# A nanobody on the helix and strand face of a NUDIX hydrolase

The surface that the nanobody covers consists of a helix, the loop leading into it and a neighbouring strand, with charged side chains set around a hydrophobic patch. It belongs to a NUDIX hydrolase from an unclassified Rathayibacter, and the sequence used may be a single domain of that protein. All structures and changes in binding described here come from computation, and none has been checked by measurement.

Target sequence: MRKGSDALGAKPLLQLCCAAKCIDLDGNILLIKRSKEPRKGAWSLPGGRIEPGETASDAAARELLEETGIVASRLKFHGISEYFDPRFHLVVLVYEVLSWSGVASQGDDALLTDWVKPDALCRLDHTEDLLRDALH

Starting nanobody: QVQLQESGGGLVQAGGSLRLSCAASGSVTSLNLMGWYRQAPGKQREFVAISTRKRSVYAGSVKGRFTISRDNAKNTVYLQMNSLEPEDTAVYYCNVFGNLEMYWGQGTQVTVSA

A model of the two together, with the target as the first chain:
Amino acid sequence: MRKGSDALGAKPLLQLCCAAKCIDLDGNILLIKRSKEPRKGAWSLPGGRIEPGETASDAAARELLEETGIVASRLKFHGISEYFDPRFHLVVLVYEVLSWSGVASQGDDALLTDWVKPDALCRLDHTEDLLRDALH
Amino acid sequence: QVQLQESGGGLVQAGGSLRLSCAASGSVTSLNLMGWYRQAPGKQREFVAISTRKRSVYAGSVKGRFTISRDNAKNTVYLQMNSLEPEDTAVYYCNVFGNLEMYWGQGTQVTVSA
Repeated sequence: MRKGSDALGAKPLLQLCCAAKCIDLDGNILLIKRSKEPRKGAWSLPGGRIEPGETASDAAARELLEETGIVASRLKFHGISEYFDPRFHLVVLVYEVLSWSGVASQGDDALLTDWVKPDALCRLDHTEDLLRDALH
Repeated sequence: QVQLQESGGGLVQAGGSLRLSCAASGSVTSLNLMGWYRQAPGKQREFVAISTRKRSVYAGSVKGRFTISRDNAKNTVYLQMNSLEPEDTAVYYCNVFGNLEMYWGQGTQVTVSA
């Protein structure tokens, strides 16, 4: 809740998050349409908050499954992406999904999922910094 | 350092039920994903069901007939299989995801006769 930060000078609380990058044989990236702030409605990598007692890589596998139905079998750490605005401060640990099973589909609470070519990102409202960091 | 022990497989007539169990030991907590895959002869291993603490996800071919559940106090996952069909015949593997990869049990045979 951001109301508690008023006493601390209105800085947003730091949140640790994860993201999962699946790239298929044609070079398409699996994206979801975000259902929560920040950037609700923008296309982004599957991911979410790391829960207490959960490793970042386990969180990435869990969020990938919950949002897309894709079951990861091997992950590799890719890097970190940071997001900061007046309301949010996220540190996102990005994992490359080296192997997986299943066919991507939206879950009951996911807005949309799609396999998107990197060249098509400019035509979508998407999380620019995260995807730049994940693709480089 | 995860060990998985499956049990509960066997022979059953079509329409019958079986309950599989998988006990996990080692570096496994209630936050780890646990689930079931299966492999029929000559086919690739395929997803059956997986459990998170928020929800369970099923392959389309078993949805409505199979139920995954979990007893976190025992680090044990279950697969209740109802309305079994001959096409469900396979070796069923328990799995857990941890430390960047999946760990597998030895498998338990389920055979559904017509």

Residues are numbered sequentially along each chain, without an antibody numbering scheme, and every replacement is in the binder. In the starting model, the binder's CDR1 loop meets target E54 and the helix from D58 to L65, while CDR2 covers L65 and E66 farther along. CDR3 lies against the target strand around S73 and L75. From the binder framework, F47 rests on target V71 and Y37 hydrogen-bonds to target S101. Each variant is built on the running best and compared with it.

## The helix face and the adjoining strand

The first variant combines L33P in CDR1 with T52N in CDR2, and predicted binding is improved. Binder L33 lies across target A61, R62 and L65, whereas the proline rests on L65 alone. N52 keeps the threonine's hydrogen bond to target E66 but gives up its packing against R62 and E66. Nearby, binder K54 gains a salt bridge to target D109, and binder R55 gains hydrogen bonds to the backbone of target L65 and S105. The smaller footprint at the replaced positions may let CDR2 settle more favourably, although neither replacement can be credited separately. Both are carried forward.

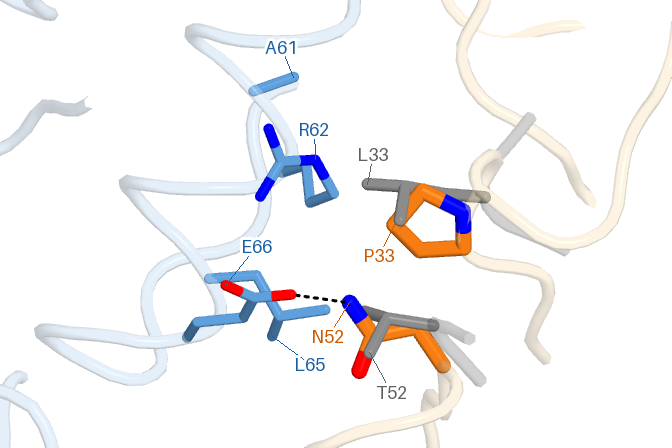
L33P and T52N beside target A61, R62, L65 and E66, with old side chains in gray, new ones in orange and target residues in blue. Here and below, any dashes link polar atoms that lie close in one sampled model; only those that persist from model to model count as bonds in the text.

With E101Q in CDR3, predicted binding is essentially unchanged. The glutamate only grazes target S73 and R74, and the glutamine grazes S73. Removing the negative charge probably matters little because this side chain is so loosely engaged. The running best retains E101.

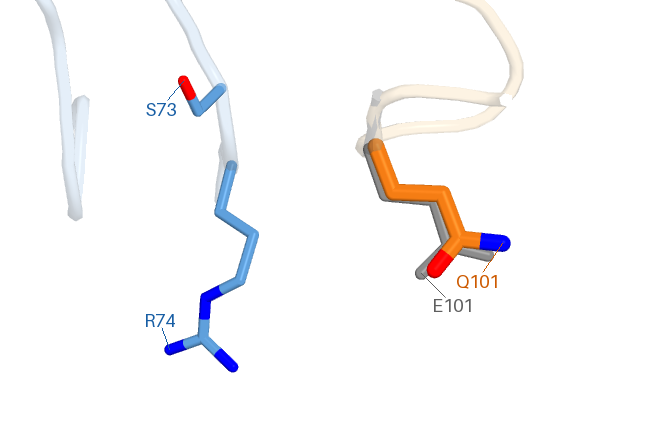
E101Q beside target S73 and R74.

Pairing N32K in CDR1 with F97Y in CDR3 is predicted to diminish binding sharply. In the running best, N32 hydrogen-bonds to target D58, and F97 sits between helix and strand on target A61, A72, S73 and L75. The variant cannot be placed reliably on the target, so its contacts are unknown. Lysine may be too long for the approach to D58 despite its complementary charge, or the tyrosine hydroxyl may fit poorly in a largely nonpolar site. The pair is discarded without distinguishing these possibilities.

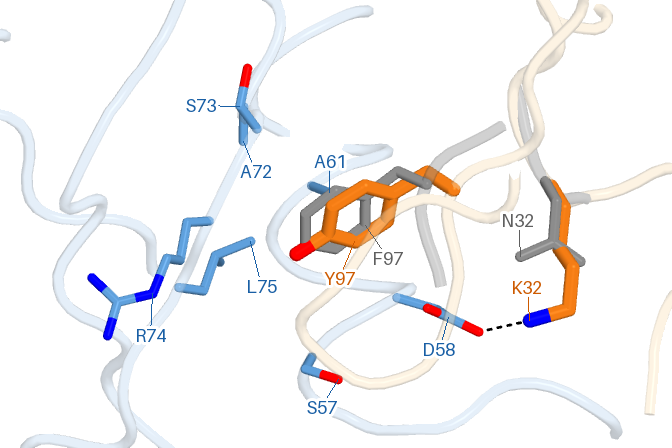
N32K and F97Y with target D58, A61, A72, S73 and L75.

## CDR1 and the tip of CDR3

Predicted affinity falls with L31I in CDR1. Leucine and isoleucine both pack against target E54 in the loop before the helix, and binder N52 even picks up a contact with target L65. The contacts therefore do not explain the decline, though branching closer to the backbone could constrain CDR1. L31 stays.

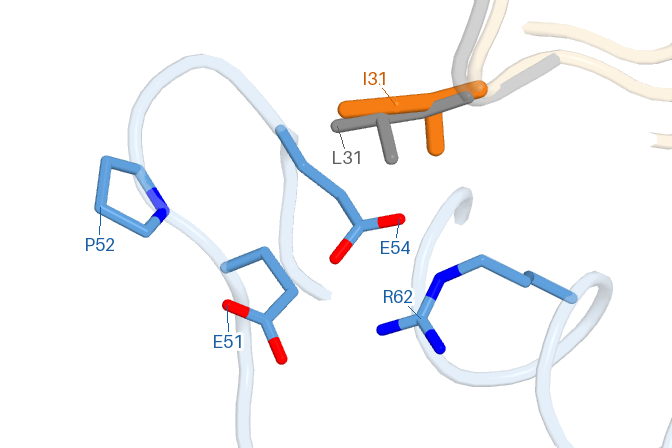
L31I near target E51, P52, E54 and R62.

The P33I variant, also in CDR1, scores far below the running best in predicted binding. Proline packs against target L65, while the isoleucine variant yields no dependable model of the complex. Since leucine is accommodated here in the starting design, size alone is an unlikely cause. Isoleucine's branched shape, together with the loss of proline's backbone restraint, may suit the helix face poorly. The proline is kept.

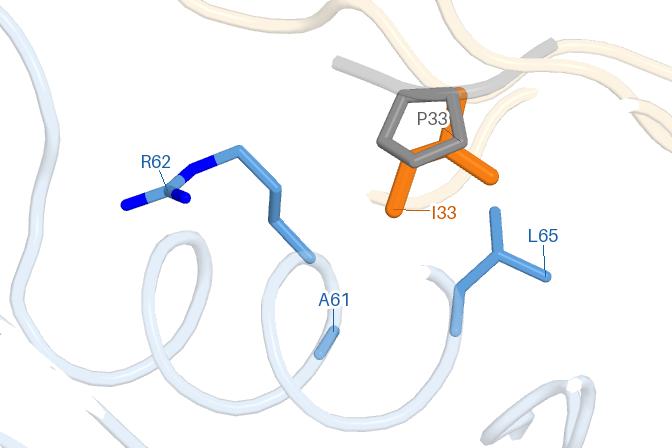
P33I facing target A61, R62 and L65.

When N32D in CDR1 accompanies L100F in CDR3, predicted binding is greatly reduced. N32 is the hydrogen-bond partner of target D58. Binder L100 packs on target S57, L75 and Y95, and its backbone pairs with that of L75. No reliable binding position emerges after the change. Aspartate would set a negative charge against D58, which is a plausible cause, but this variant alone cannot exclude the larger ring at position 100. Neither replacement is adopted.

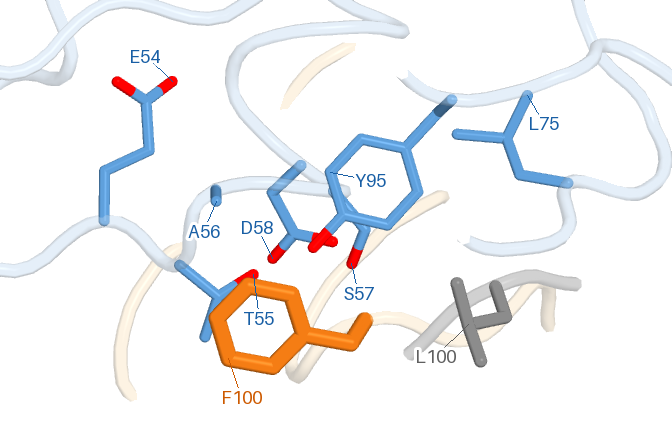
L100F, with the variant overlaid on the earlier design's pose, near target S57, D58, L75 and Y95.

Combining L100F with E101Q leaves predicted binding about the same. The phenylalanine covers target S57, L75 and Y95 as the leucine does, and Q101 again only brushes target S73. However, the backbone hydrogen bonds from binder position 100 to target L75 and from binder M102 to target S73 disappear. Hydrophobic coverage may compensate for the looser strand pairing. Tolerance of the ring here points to N32D as the likelier problem in the preceding variant. The running best keeps L100 and E101.

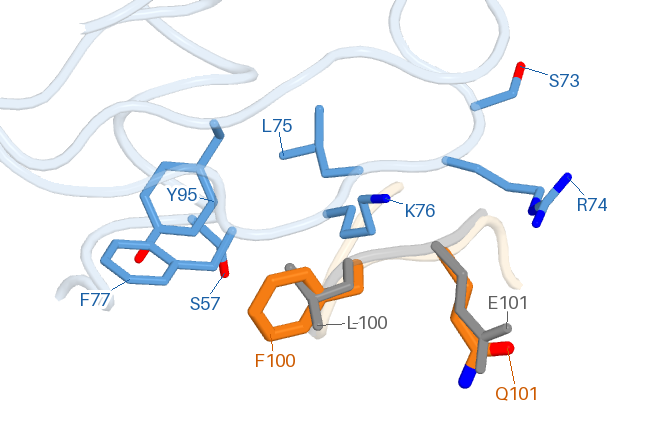
L100F and E101Q alongside target S57, S73, R74, L75 and Y95.

## The ends of the helix

R55T in CDR2 brings a steep fall in predicted affinity. The arginine packs on target E66, hydrogen-bonds to the backbone of L65 and E66 near the end of the helix, and reaches both the backbone and side chain of target S105. With threonine, the binder's placement becomes uncertain. The last turn of a helix exposes carbonyl oxygens that suit a long, positively charged hydrogen-bond donor, and threonine probably lacks the reach to serve them. R55 is retained.

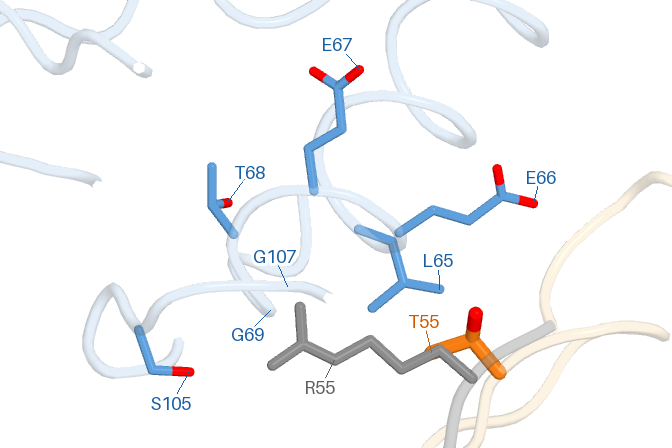
R55T near target L65, E66, G69 and S105.

The CDR1 replacement N32H is predicted to boost binding. Histidine preserves the asparagine's hydrogen bond to target D58, while the backbone of binder N99 loses its own bond to that residue. These contacts do not account for the gain. One possibility is that the compact, rigid ring presents its donor to the carboxylate more effectively. H32 joins the running best.

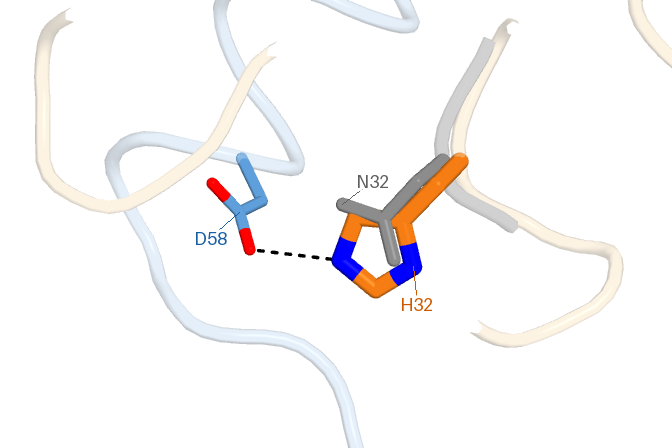
N32H next to target D58.

A variant carrying L31P in CDR1 and R55S in CDR2 has much lower predicted affinity. Beforehand, L31 packs on target E51 and E54, and R55 links the end of the helix to target S105. Afterwards, the modelling gives no trustworthy arrangement of the complex. Serine is short, like threonine, so losing the arginine could be enough to explain the result, and the effect of proline at position 31 remains unresolved. Both replacements are dropped.

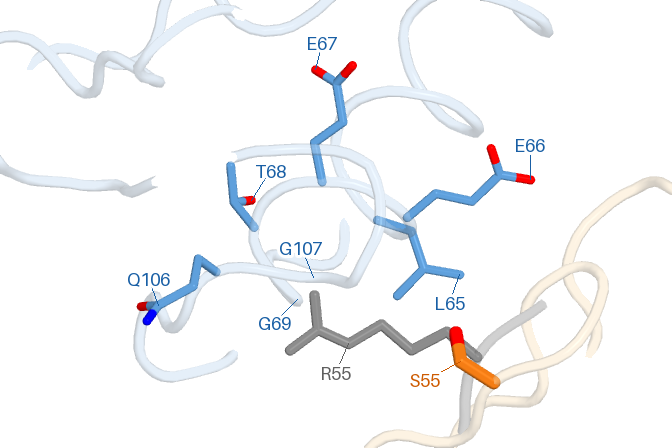
R55S, with the variant overlaid on the earlier design's pose, near target L65, E66, G69 and G107.

With G98R in CDR3, predicted affinity rises. Glycine has no side chain and makes only marginal contact with target D58, whereas arginine forms a salt bridge with it. The backbone of binder N99 regains its hydrogen bond to D58, and CDR1 adds packing of L31 on target G53 and P33 on target R62. Pairing an exposed acid with a positive charge is the likely benefit, perhaps helped by the closer seating of CDR1. R98 is carried forward.

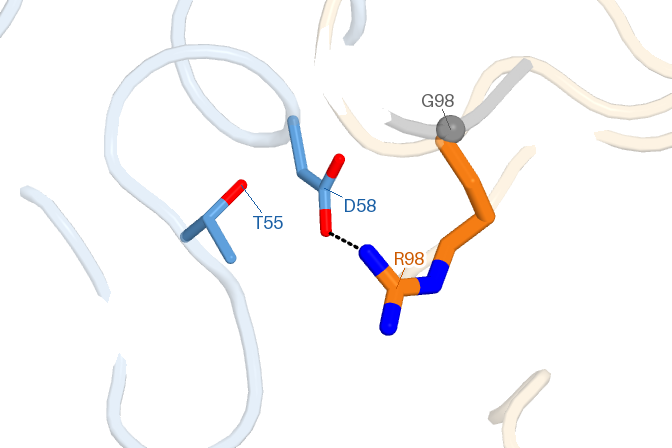
G98R beside target T55 and D58.

## The groove under CDR3 and the CDR2 edge

For F97L in CDR3, predicted binding shows no clear change. Phenylalanine spans target A61 and the strand from A72 to L75, while leucine touches only A72. Binder R55 gains packing on target G69, and binder N99 on target T55. Meanwhile, the CDR1 contacts with target G53 and R62 are lost, as is the hydrogen bond between binder Y37 and target S101. The interface appears able to readjust around a smaller hydrophobic side chain, with no net advantage. F97 remains.

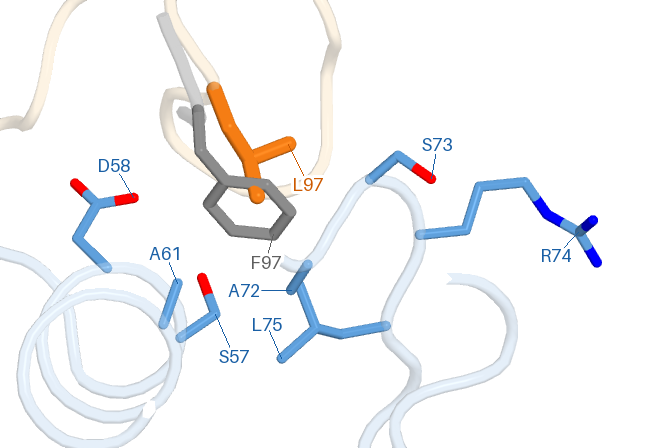
F97L among target A61, A72, S73, R74 and L75.

K54N in CDR2 is predicted to diminish binding severely. Asparagine still packs on target E66, as lysine does, but binder L31 and P33 lose their contacts with target G53 and R62. These modest changes do not fully explain so large an effect. The positive charge may matter, since position 54 faces an acidic region that includes target E66, D108 and D109. The lysine is kept.

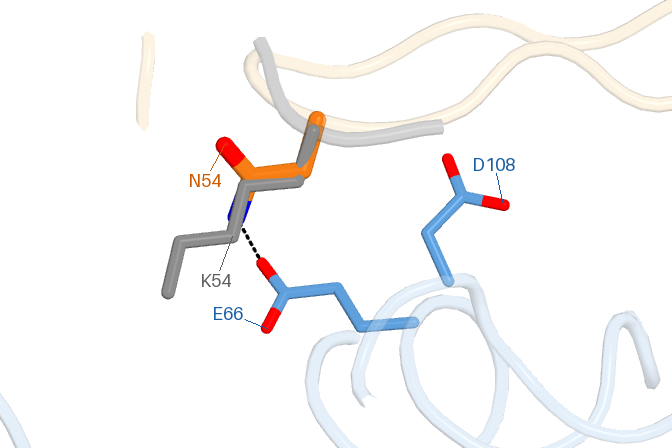
K54N near target E66 and D108.

Predicted binding is strongly reduced by F97Q in CDR3. The phenylalanine's coverage of target A61 and A72 to L75 gives way to a complex that cannot be modelled with confidence. Glutamine would bring a polar amide into a groove that accepts phenylalanine or leucine, suggesting that hydrophobic character matters more than aromaticity. This also fits the earlier F97Y variant, although N32K confounds that comparison. The replacement is rejected.

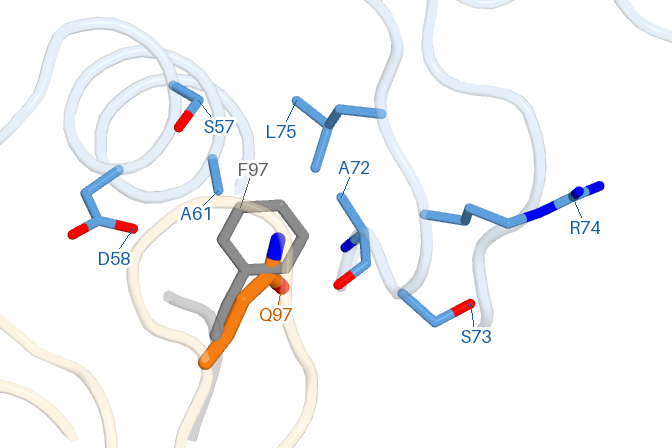
F97Q among target A61, A72, S73, R74 and L75.

The CDR2 variant K54Y scores far below the running best in predicted affinity. Lysine lies against target E66, whereas the tyrosine variant has no reliable position on the target. Tyrosine and asparagine differ greatly in size but both remove the charge, which supports an electrostatic role for K54. The ring's bulk may be an additional obstacle. K54 stays.

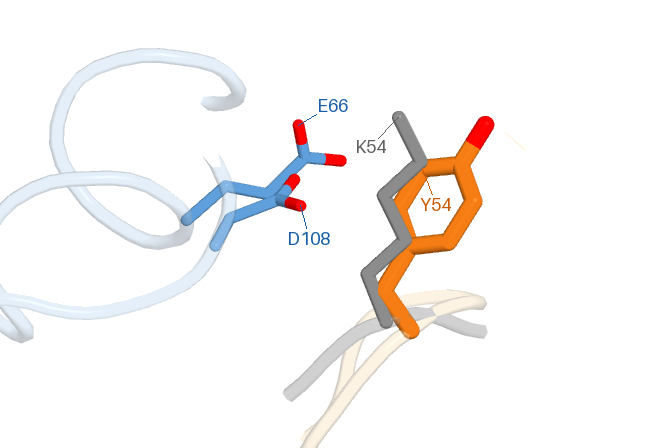
K54Y, with the variant overlaid on the earlier design's pose, near target E66 and D108.

## The whole interface

The best design overall is the one produced by G98R, and it carries N32H, L33P, T52N and G98R relative to the start. Its interface is modelled with confidence, and its predicted binding is greatly improved over that of the starting nanobody.

Final nanobody: QVQLQESGGGLVQAGGSLRLSCAASGSVTSLHPMGWYRQAPGKQREFVAISNRKRSVYAGSVKGRFTISRDNAKNTVYLQMNSLEPEDTAVYYCNVFRNLEMYWGQGTQVTVSA

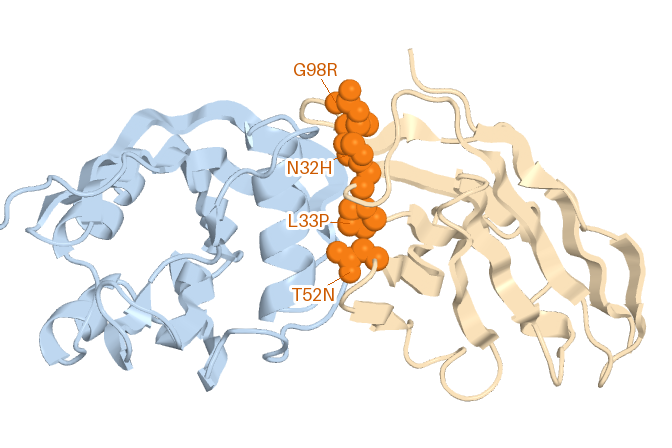
The final complex, with the target in pale blue, the binder in pale orange and the side chains that differ from the start as orange spheres.

The predictions favor hydrogen-bond donors and positive charge at the acidic ends of the helix. Binder H32 and R98 engage target D58, while N52 and K54 meet target E66 and R55 ties the helix backbone to target S105. Between these sites, the models favor nonpolar coverage, with binder P33, I50 and V57 on target L65, F47 and I50 on target V71, and F97 in the groove beside target A61 and A72. Binder L100 covers target L75 and Y95 and, with M102, pairs with the strand backbone. Leucine at binder position 97, glutamine at 101, and phenylalanine at 100 alongside that glutamine are tolerated without predicted gain.

The predictions argue against shortening R55, removing the charge of K54, placing a polar side chain at position 97, or using isoleucine at position 31 or 33. They also suggest, less directly, avoiding an acid at binder position 32 opposite target D58.